# Design review: a nanobody against a bacterial ribonuclease regulator domain

The target was a bacterial Regulator of ribonuclease activity B domain-containing protein, and the binder was a nanobody (VHH) of 120 residues.

Target sequence: MSEIPGKNISINQLEEMFSNIRENTDWNISGNMLWGYFFTHNEPTKLEEAKEALISKGYTFVDIYLSDKEEPNEPDMFWLHVERIETHSPKTLDARNDELYIFAHEFGLDSYDGMDIGPVAK

Starting design: QVQLQESGGGLVQPGGSLRLSCAASGFTLGAFAMYWVRQAPEKGLEWVSTISYTGDYSFYKDSVKGRFTVSRDNAKNTLYLQMNSLKPEDAAQYYCATFWVSNSYDSDYRGQGTQVTVSS

Predicted complex (target, then binder):
């Protein structure tokens, strides 16, 4: 209850994200946007399973891919990218992040990594 | 660590062309929506263009439609802005950006920018 497993992204970081979007774009950030959500794991099979669970919750699958490495000897890190058209404030996004941190933990993934945003396709 | 670095600016005559590049390091650029913004002296930031992470969609400010083309090259982890038919009002510091917030990496939301100057 008081601790969200794996959580590192704070409400202050989300407030900064929204400020940066308002400063750098003329988007209607309070309206529908294309939100991307990212998970990591050390092999892709569990991410394929998580993908199906997320699809059943209303997310759209984008990709599973191997991360680029900054150092040649880093362990492999696979990413699951899903997306959803929705509206957020920093507070509702923080609540969404809590849900996804819990999902990743219960599903046994290495992490819920974070999110990005883009305009909705016409 | 995540970094964005713009390049390709310079001095050009009206009607000329420039191609800006945005090199990403520390993350996979093609997994994220990317955008270009610009800032003229004593003016606020102005959105110029966005490209979707799939590359299927590109969006442009009305004043640059038909003159500017945004693109990406995933093999080089690089974003581009091809600017044709440049006008004096296009002169600005140009930045690429992403709004990715990550648990795994620190990131700058934009780079340091590259200057485009249009003069006769």
């Amino acid at each position: 209850m008081s601790e969200i497993p794996g959580k590192n992204i704070s409400i202050n970081q989300l407030e900064e994200m929204f400020s940066n979007i308002r400063e750098n774009t003329d988007w209607n950030i309070s309206g529908n946007m294309l939100w991307g959500y990212f998970f990591t794991h050390n092999e892709p099979t569990k991410l394929e399973e998580a993908k199906e669970a997320l699809i059943s919750k209303g997310y759209t699958f984008v990709d599973i891919y191997l991360s680029d490495k900054e150092e040649p000897n880093e362990p492999d890190m696979f990413w699951l990218h899903v997306e959803r058209i929705e509206t957020h404030s920093p507070k509702t996004l923080d609540a969404r992040n809590d849900e996804l941190y819990i999902f990743a933990h219960e599903f046994g993934l290495d992490s819920y990594d974070g999110m990005d945003i883009g305009p909705v396709a016409k | 660590q995540v970094q964005l670095q713009e390049s390709g600016g310079g001095l050009v005559q009206p009607g000329g062309s420039l191609r800006l590049s945005c090199a990403a390091s520390g993350f996979t650029l093609g997994a994220f929506a990317m955008y270009w913004v610009r800032q003229a002296p004593e003016k606020g930031l102005e959105w110029v263009s966005t490209i979707s992470y799939t590359g299927d969609y590109s969006f442009y400010k009305d004043s640059v439609k038909g003159r500017f083309t945004v693109s990406r090259d995933n093999a080089k982890n690089t974003l581009y802005l091809q600017m044709n038919s440049l006008k004096p009002e296009d002169a600005a510091q140009y930045y690429c950006a992403t709004f990715w917030v990550s648990n795994s990496y620190d990131s700058d939301y934009r780079g340091q920018g590259t200057q485009v100057t249009v003069s006769s």

Every structure and outcome here was computed, and none was measured in a laboratory. Numbering is sequential along each chain and follows no antibody scheme. Residues belong to the binder unless marked as the target's.

The starting design laid CDR3 along a target strand, with the backbones of Val101 and Asn103 hydrogen-bonded to those of target Met115 and Asp113. CDR1 rested on target Phe38, Tyr65 and Asp116, while CDR2 reached from the strands around target His81 to the tail around target Pro119. Each variant was compared with the parent sequence, meaning the best design at that point.

## The CDR3 strand pairing and CDR1

Introduced into the starting design, p.Asn103Tyr produced a large loss in predicted binding. Besides its backbone pairing, Asn103 had hydrogen-bonded to target Tyr101 and the backbone of target Gly6. The variant could not be placed reliably on the target, so the cause of the loss remained uncertain, and the change was dropped.

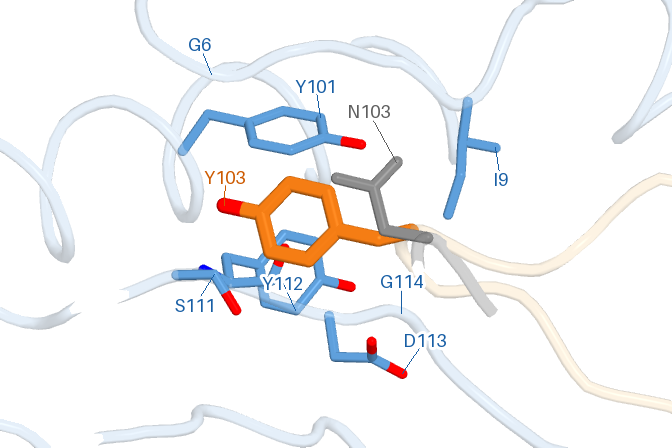
The p.Asn103Tyr variant laid onto its parent's pose, with the old side chain gray, the new one orange and target residues, including Gly6, Tyr101 and Asp113, blue. These views use one predicted model apiece and draw its polar contacts as dashes; the text counts only contacts that most of the models share.

For p.Phe32His, the predicted binding outlook was positive. Phe32 in CDR1 had leaned against target Phe38 and Asp116. Histidine kept the aromatic contact and hydrogen-bonded to the aspartate, suggesting that a polar ring better suited this mixed surface. Although Tyr53 lost touch with target Leu34, His32 joined the parent sequence.

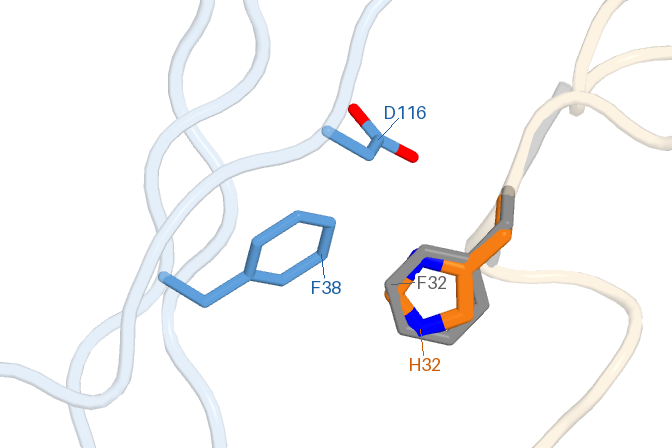
The p.Phe32His change beside target Phe38 and Asp116.

The computed effect of p.Tyr35Ile on binding was about neutral. Tyr35 in CDR1 had no consistent partner, whereas isoleucine reached target Trp27. Elsewhere, Asn103 stopped packing against target Tyr101. The exchange brought no clear benefit, and Tyr35 stayed.

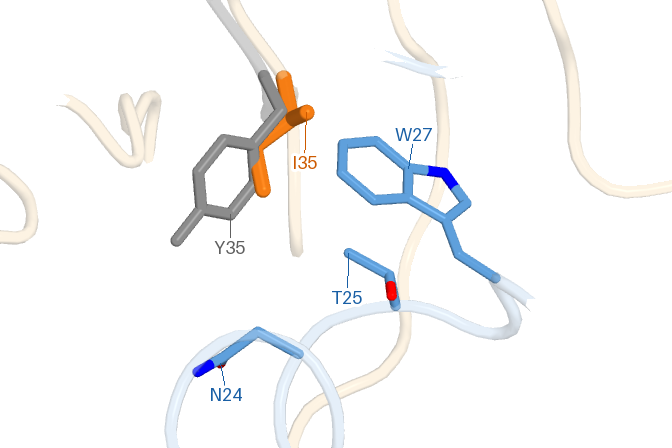
The p.Tyr35Ile change with target Asn24, Thr25 and Trp27.

## CDR2 against the target's strands and tail

Set against the parent sequence, p.Tyr53Ala was predicted to bind more weakly. The tyrosine ring had covered target Val62 and His81, while alanine, presumably too short, made no lasting contact. Phe59 and Asn103 also lost contacts, and the variant was set aside.

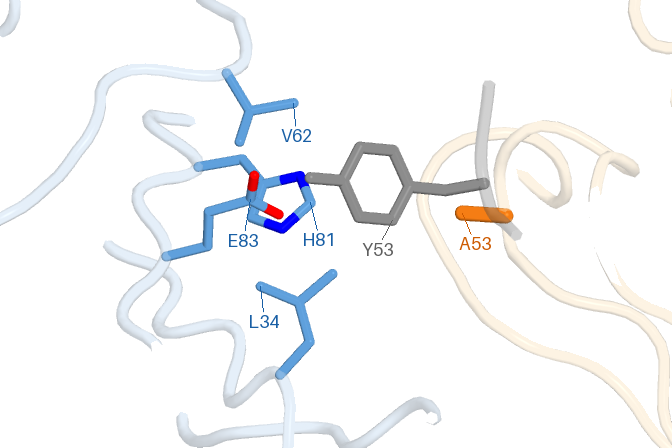
The p.Tyr53Ala change with target Leu34, Val62, His81 and Glu83.

Modelling suggested that p.Thr50Met hindered recognition of the target. Both threonine and methionine touched target Pro119, so the contacts did not explain the loss. Thr50 was retained.

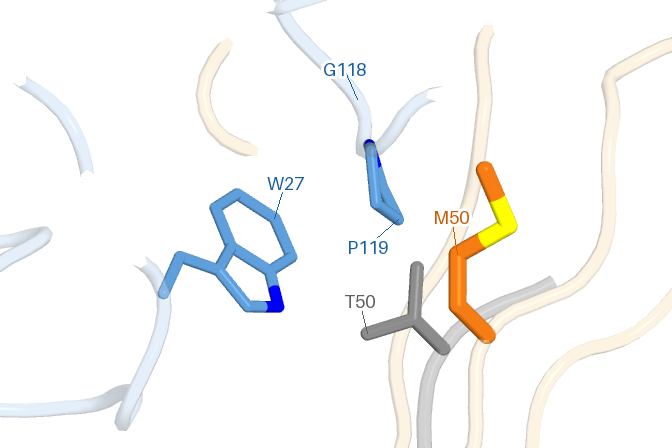
The p.Thr50Met change near target Trp27, Gly118 and Pro119.

With p.Tyr53Trp in place, the binder was expected to hold the target more tightly. Where tyrosine had met target Val62 and His81, tryptophan spread over target Leu34, Trp35, Gly36, His81, Asp116 and Ile117 and hydrogen-bonded to target Glu83. The broad indole probably filled space over the glycine while offering its NH to the carboxylate. The Ala33 backbone also gained a hydrogen bond to target Asp116, although contacts from Thr50 and Ser104 were lost. Trp53 was carried forward.

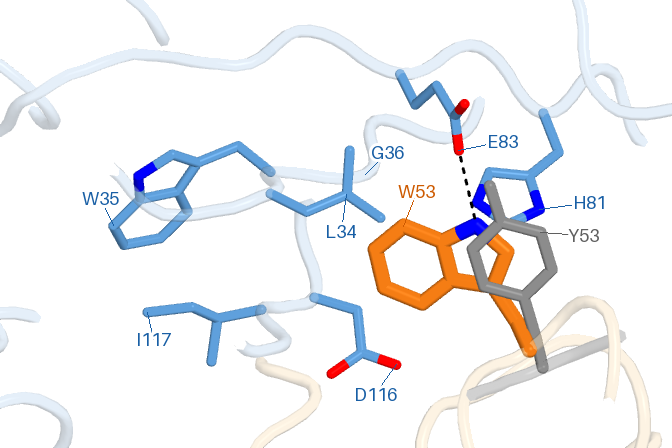
The p.Tyr53Trp change among target Leu34, Gly36, His81, Glu83 and Asp116.

## Central CDR3 and the edge of CDR2

Placed in this parent sequence, p.Trp100Met caused a large drop in predicted binding. Trp100 had lain against target Phe38, Trp79 and Asp116 and hydrogen-bonded to target Asp113. Methionine kept only the contact with target Asp116, suggesting that a flexible chain could not replace the indole against the aromatic pair. Ala33 and Trp53 also lost contacts, and despite gains at Thr50 and Ser104 the change was rejected.

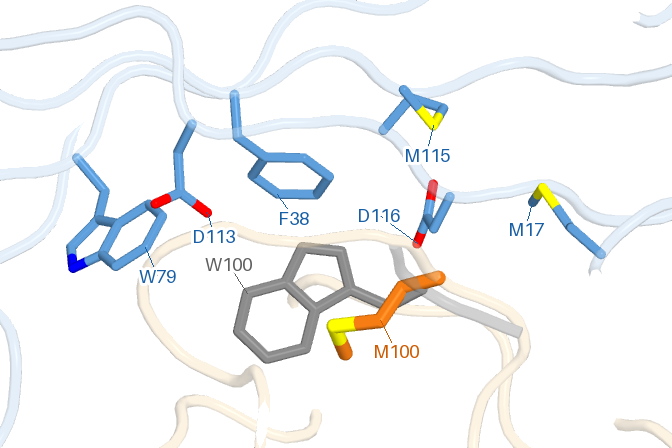
The p.Trp100Met change with target Phe38, Trp79, Asp113 and Asp116.

The modelled binding outlook for p.Phe59Gln was roughly neutral. Phe59 in CDR2 had run along target Pro119, Val120 and Ala121. Glutamine held onto the proline and added a hydrogen bond to target Trp27, which may have offset the lost packing. The parent sequence kept Phe59.

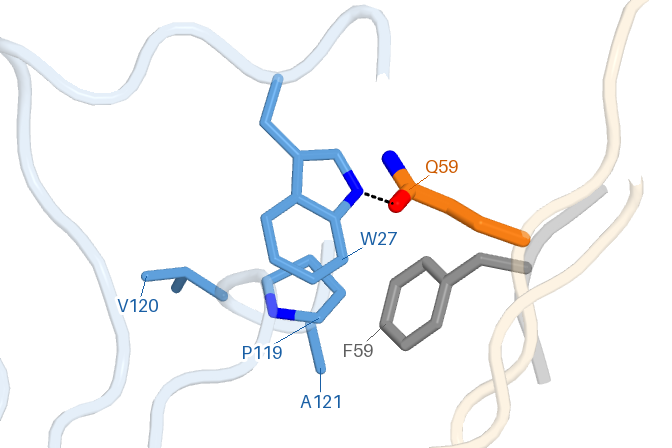
The p.Phe59Gln change with target Trp27, Pro119, Val120 and Ala121.

The effect of p.Asn103Phe on predicted binding was also about neutral. Phenylalanine gave up asparagine's side-chain hydrogen bonds but still touched target Asn8 and preserved the backbone pairing with target Asp113, while Ser104 gained contacts. Ring size alone therefore seemed not to explain the tyrosine result; the extra hydroxyl or the different parent sequence may have mattered. Asn103 stayed.

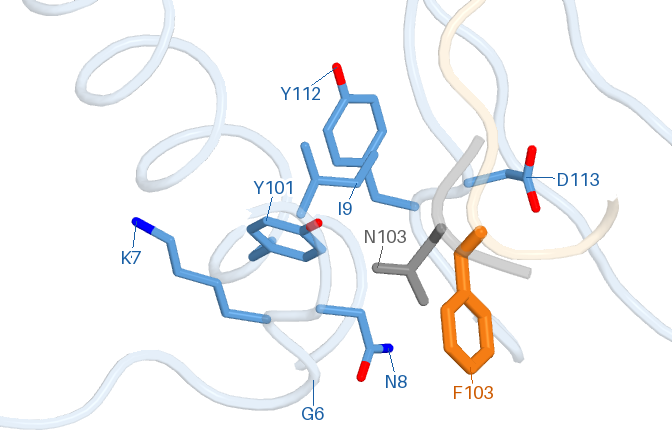
The p.Asn103Phe change near target Asn8, Ile9, Tyr101 and Asp113.

Compared with the parent sequence, p.Trp100Gly was predicted to bind far more weakly. Glycine removed the side chain that had met target Phe38 and Trp79, and no dependable arrangement of the complex emerged. As with methionine, losing the indole was the likely cause, and Trp100 was kept.

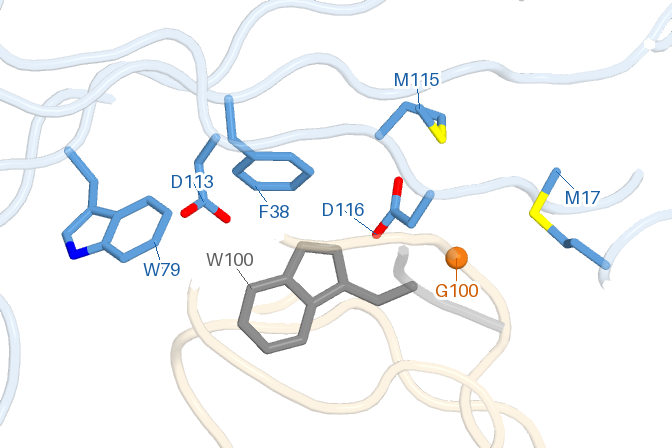
The p.Trp100Gly change with target Phe38, Trp79 and Asp116.

The calculations suggested that p.Tyr57Asp enhanced recognition of the target. Tyr57 in CDR2 had rested on target Ala121, which aspartate only grazed. Elsewhere, Ser104 gained a hydrogen bond to target Asp113 as Trp100 lost one. These contacts offered no clear reason for the gain, but Asp57 entered the parent sequence.

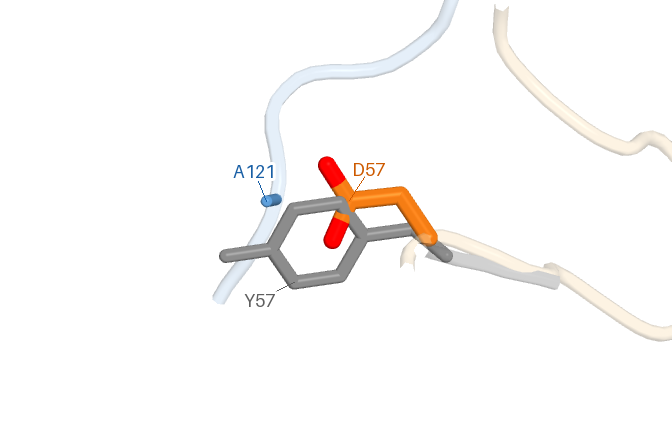
The p.Tyr57Asp change beside target Ala121.

Carrying p.Ser102Lys, the binder was expected to bind much as before. Ser102 in CDR3 had hydrogen-bonded to target Asp113. Lysine merely brushed that residue and target Ile9, forming no salt bridge despite its complementary charge. Neighboring CDR3 contacts rearranged, and the change was not kept.

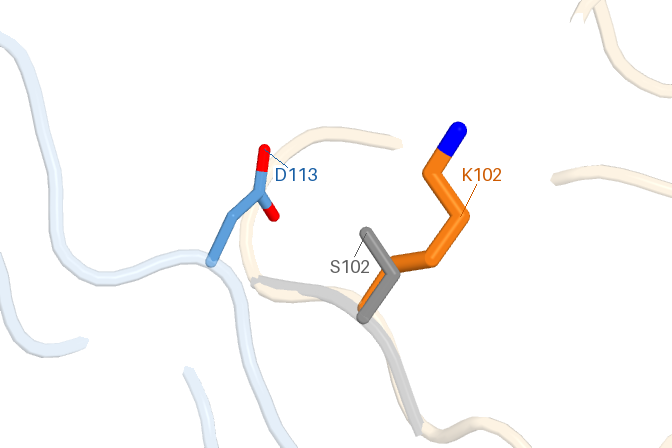
The p.Ser102Lys change beside target Asp113.

Introducing p.Phe99Lys produced a large loss in computed binding. Phe99 in CDR3 had nestled among target Asn20, Ile21, Thr25, Trp27 and Ile117. The variant had no trustworthy placement, plausibly because a charged amine was costly beside the isoleucines and tryptophan. Phe99 remained.

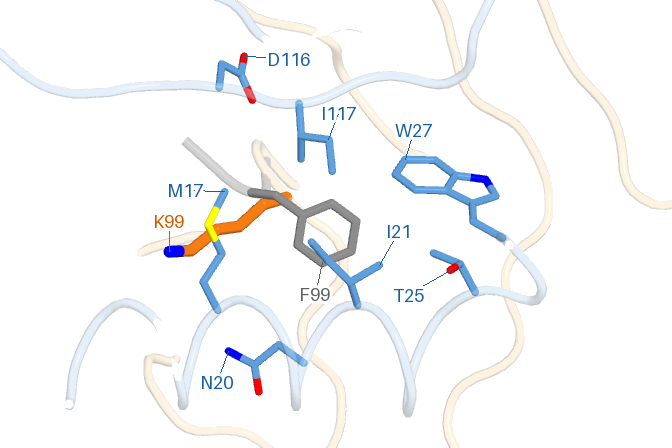
The p.Phe99Lys variant laid onto its parent's pose, with target Asn20, Ile21, Thr25, Trp27 and Ile117.

## The face formed by CDR1 and CDR2

For p.Trp53His, the predicted binding outlook was negative. Histidine touched only target Val62, giving up the wide footprint of tryptophan and its hydrogen bond to target Glu83. Tyr35 gained contacts, but the backbones of Ala33 and Trp100 both let go of target Asp116. The smaller ring apparently could not span the site, and Trp53 stayed.

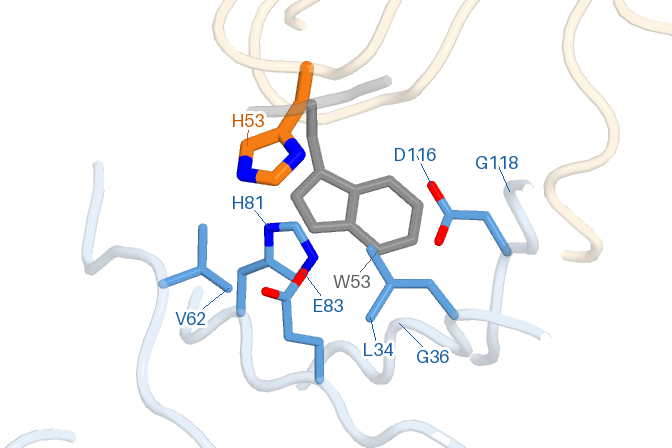
The p.Trp53His change with target Leu34, Val62, His81 and Glu83.

The modelled effect of p.Ala33Arg on binding was detrimental. Arginine kept alanine's backbone hydrogen bond to target Asp116 and added salt bridges to target Glu83 and Asp116. However, the binder shifted: His32 lost its hydrogen bond to target Asp116, Thr28 left target Tyr65, and Thr50 left target Trp27. Making room for arginine seemed to cost more than the new contacts returned, and the change was dropped.

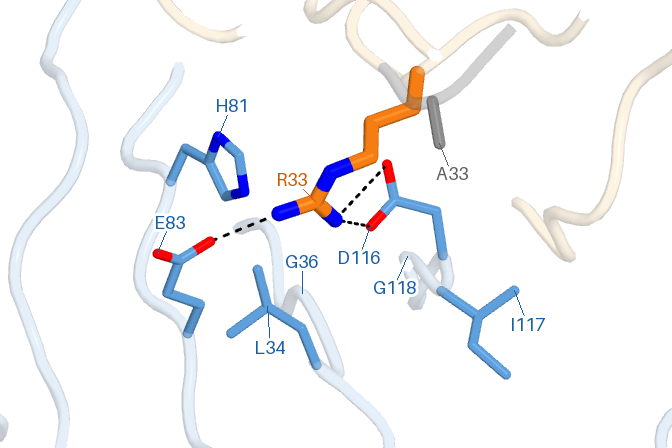
The p.Ala33Arg change near target His81, Glu83 and Asp116.

Relative to the parent sequence, p.Phe59Leu was predicted to bind more weakly. Leucine retained target Pro119 but no longer reached target Val120 or Ala121. Unlike glutamine, its side chain could offer no hydrogen bond in exchange, which may explain their different outcomes. Phe59 was retained.

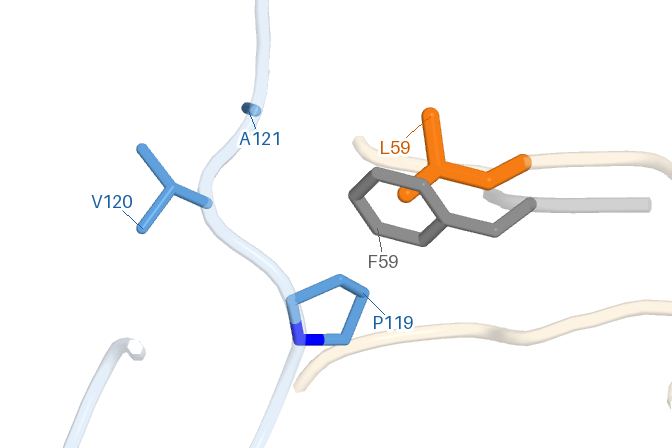
The p.Phe59Leu change along target Pro119, Val120 and Ala121.

Modelling indicated that p.Ala31Leu severely hindered recognition of the target. Both side chains met target Tyr65, but with leucine, Thr28, Thr50 and Trp53 lost their respective contacts with target Tyr65, Trp27 and Trp35, while Tyr35 gained others. The added bulk may have disturbed how CDR1 sat, and Ala31 was kept.

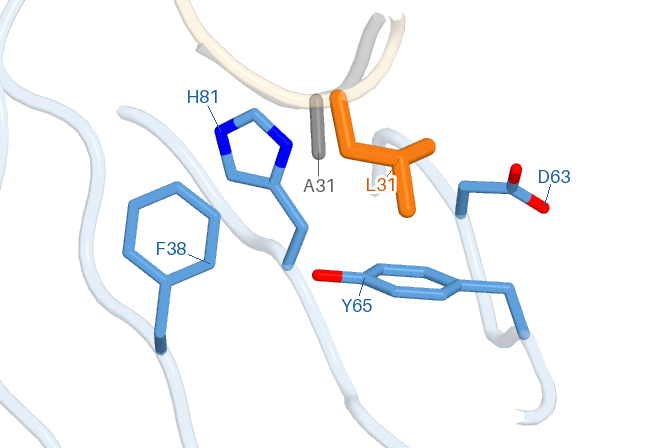
The p.Ala31Leu change with target Phe38, Asp63, Tyr65 and His81.

## The interface as a whole

The best design of the series carried p.Phe32His/p.Tyr53Trp/p.Tyr57Asp. Its predicted binding ranked far above that of the starting design, and its interface was modelled with moderate confidence.

Final design: QVQLQESGGGLVQPGGSLRLSCAASGFTLGAHAMYWVRQAPEKGLEWVSTISWTGDDSFYKDSVKGRFTVSRDNAKNTLYLQMNSLKPEDAAQYYCATFWVSNSYDSDYRGQGTQVTVSS

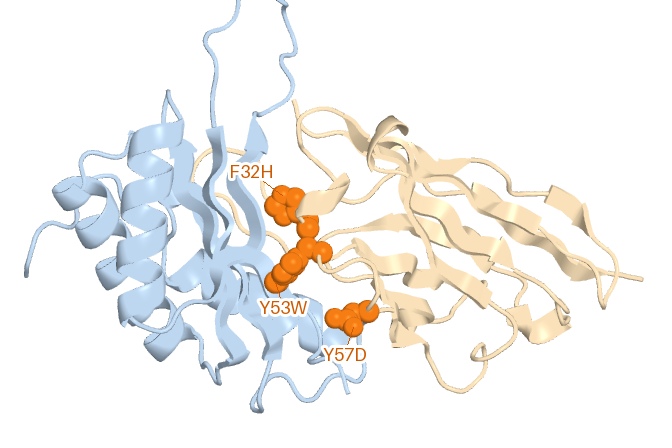
The whole final complex, with the target pale blue, the binder pale orange and the side chains that differ from the start as orange spheres.

The predictions favored an interface carried by large aromatic side chains: Phe99 beside target Ile21 and Trp27, Trp100 against target Phe38 and Trp79, and Trp53 across the strands near target Glu83. They also favored a polar ring at position 32, able to hydrogen-bond to target Asp116. Backbone pairing through Val101 and Asn103 persisted in the final design, although Val101 was never varied.

Other positions allowed more choice. Position 59 accepted phenylalanine or glutamine, and position 57 did better with aspartate than tyrosine, for unclear reasons. Isoleucine at 35, lysine at 102 and phenylalanine at 103 made little difference.

The predictions disfavored smaller residues at 53 and 100, lysine at 99, leucine at 59 and tyrosine at 103. They also preferred compact Ala31, Ala33 and Thr50 to the larger replacements tried, even when a replacement added salt bridges to the target.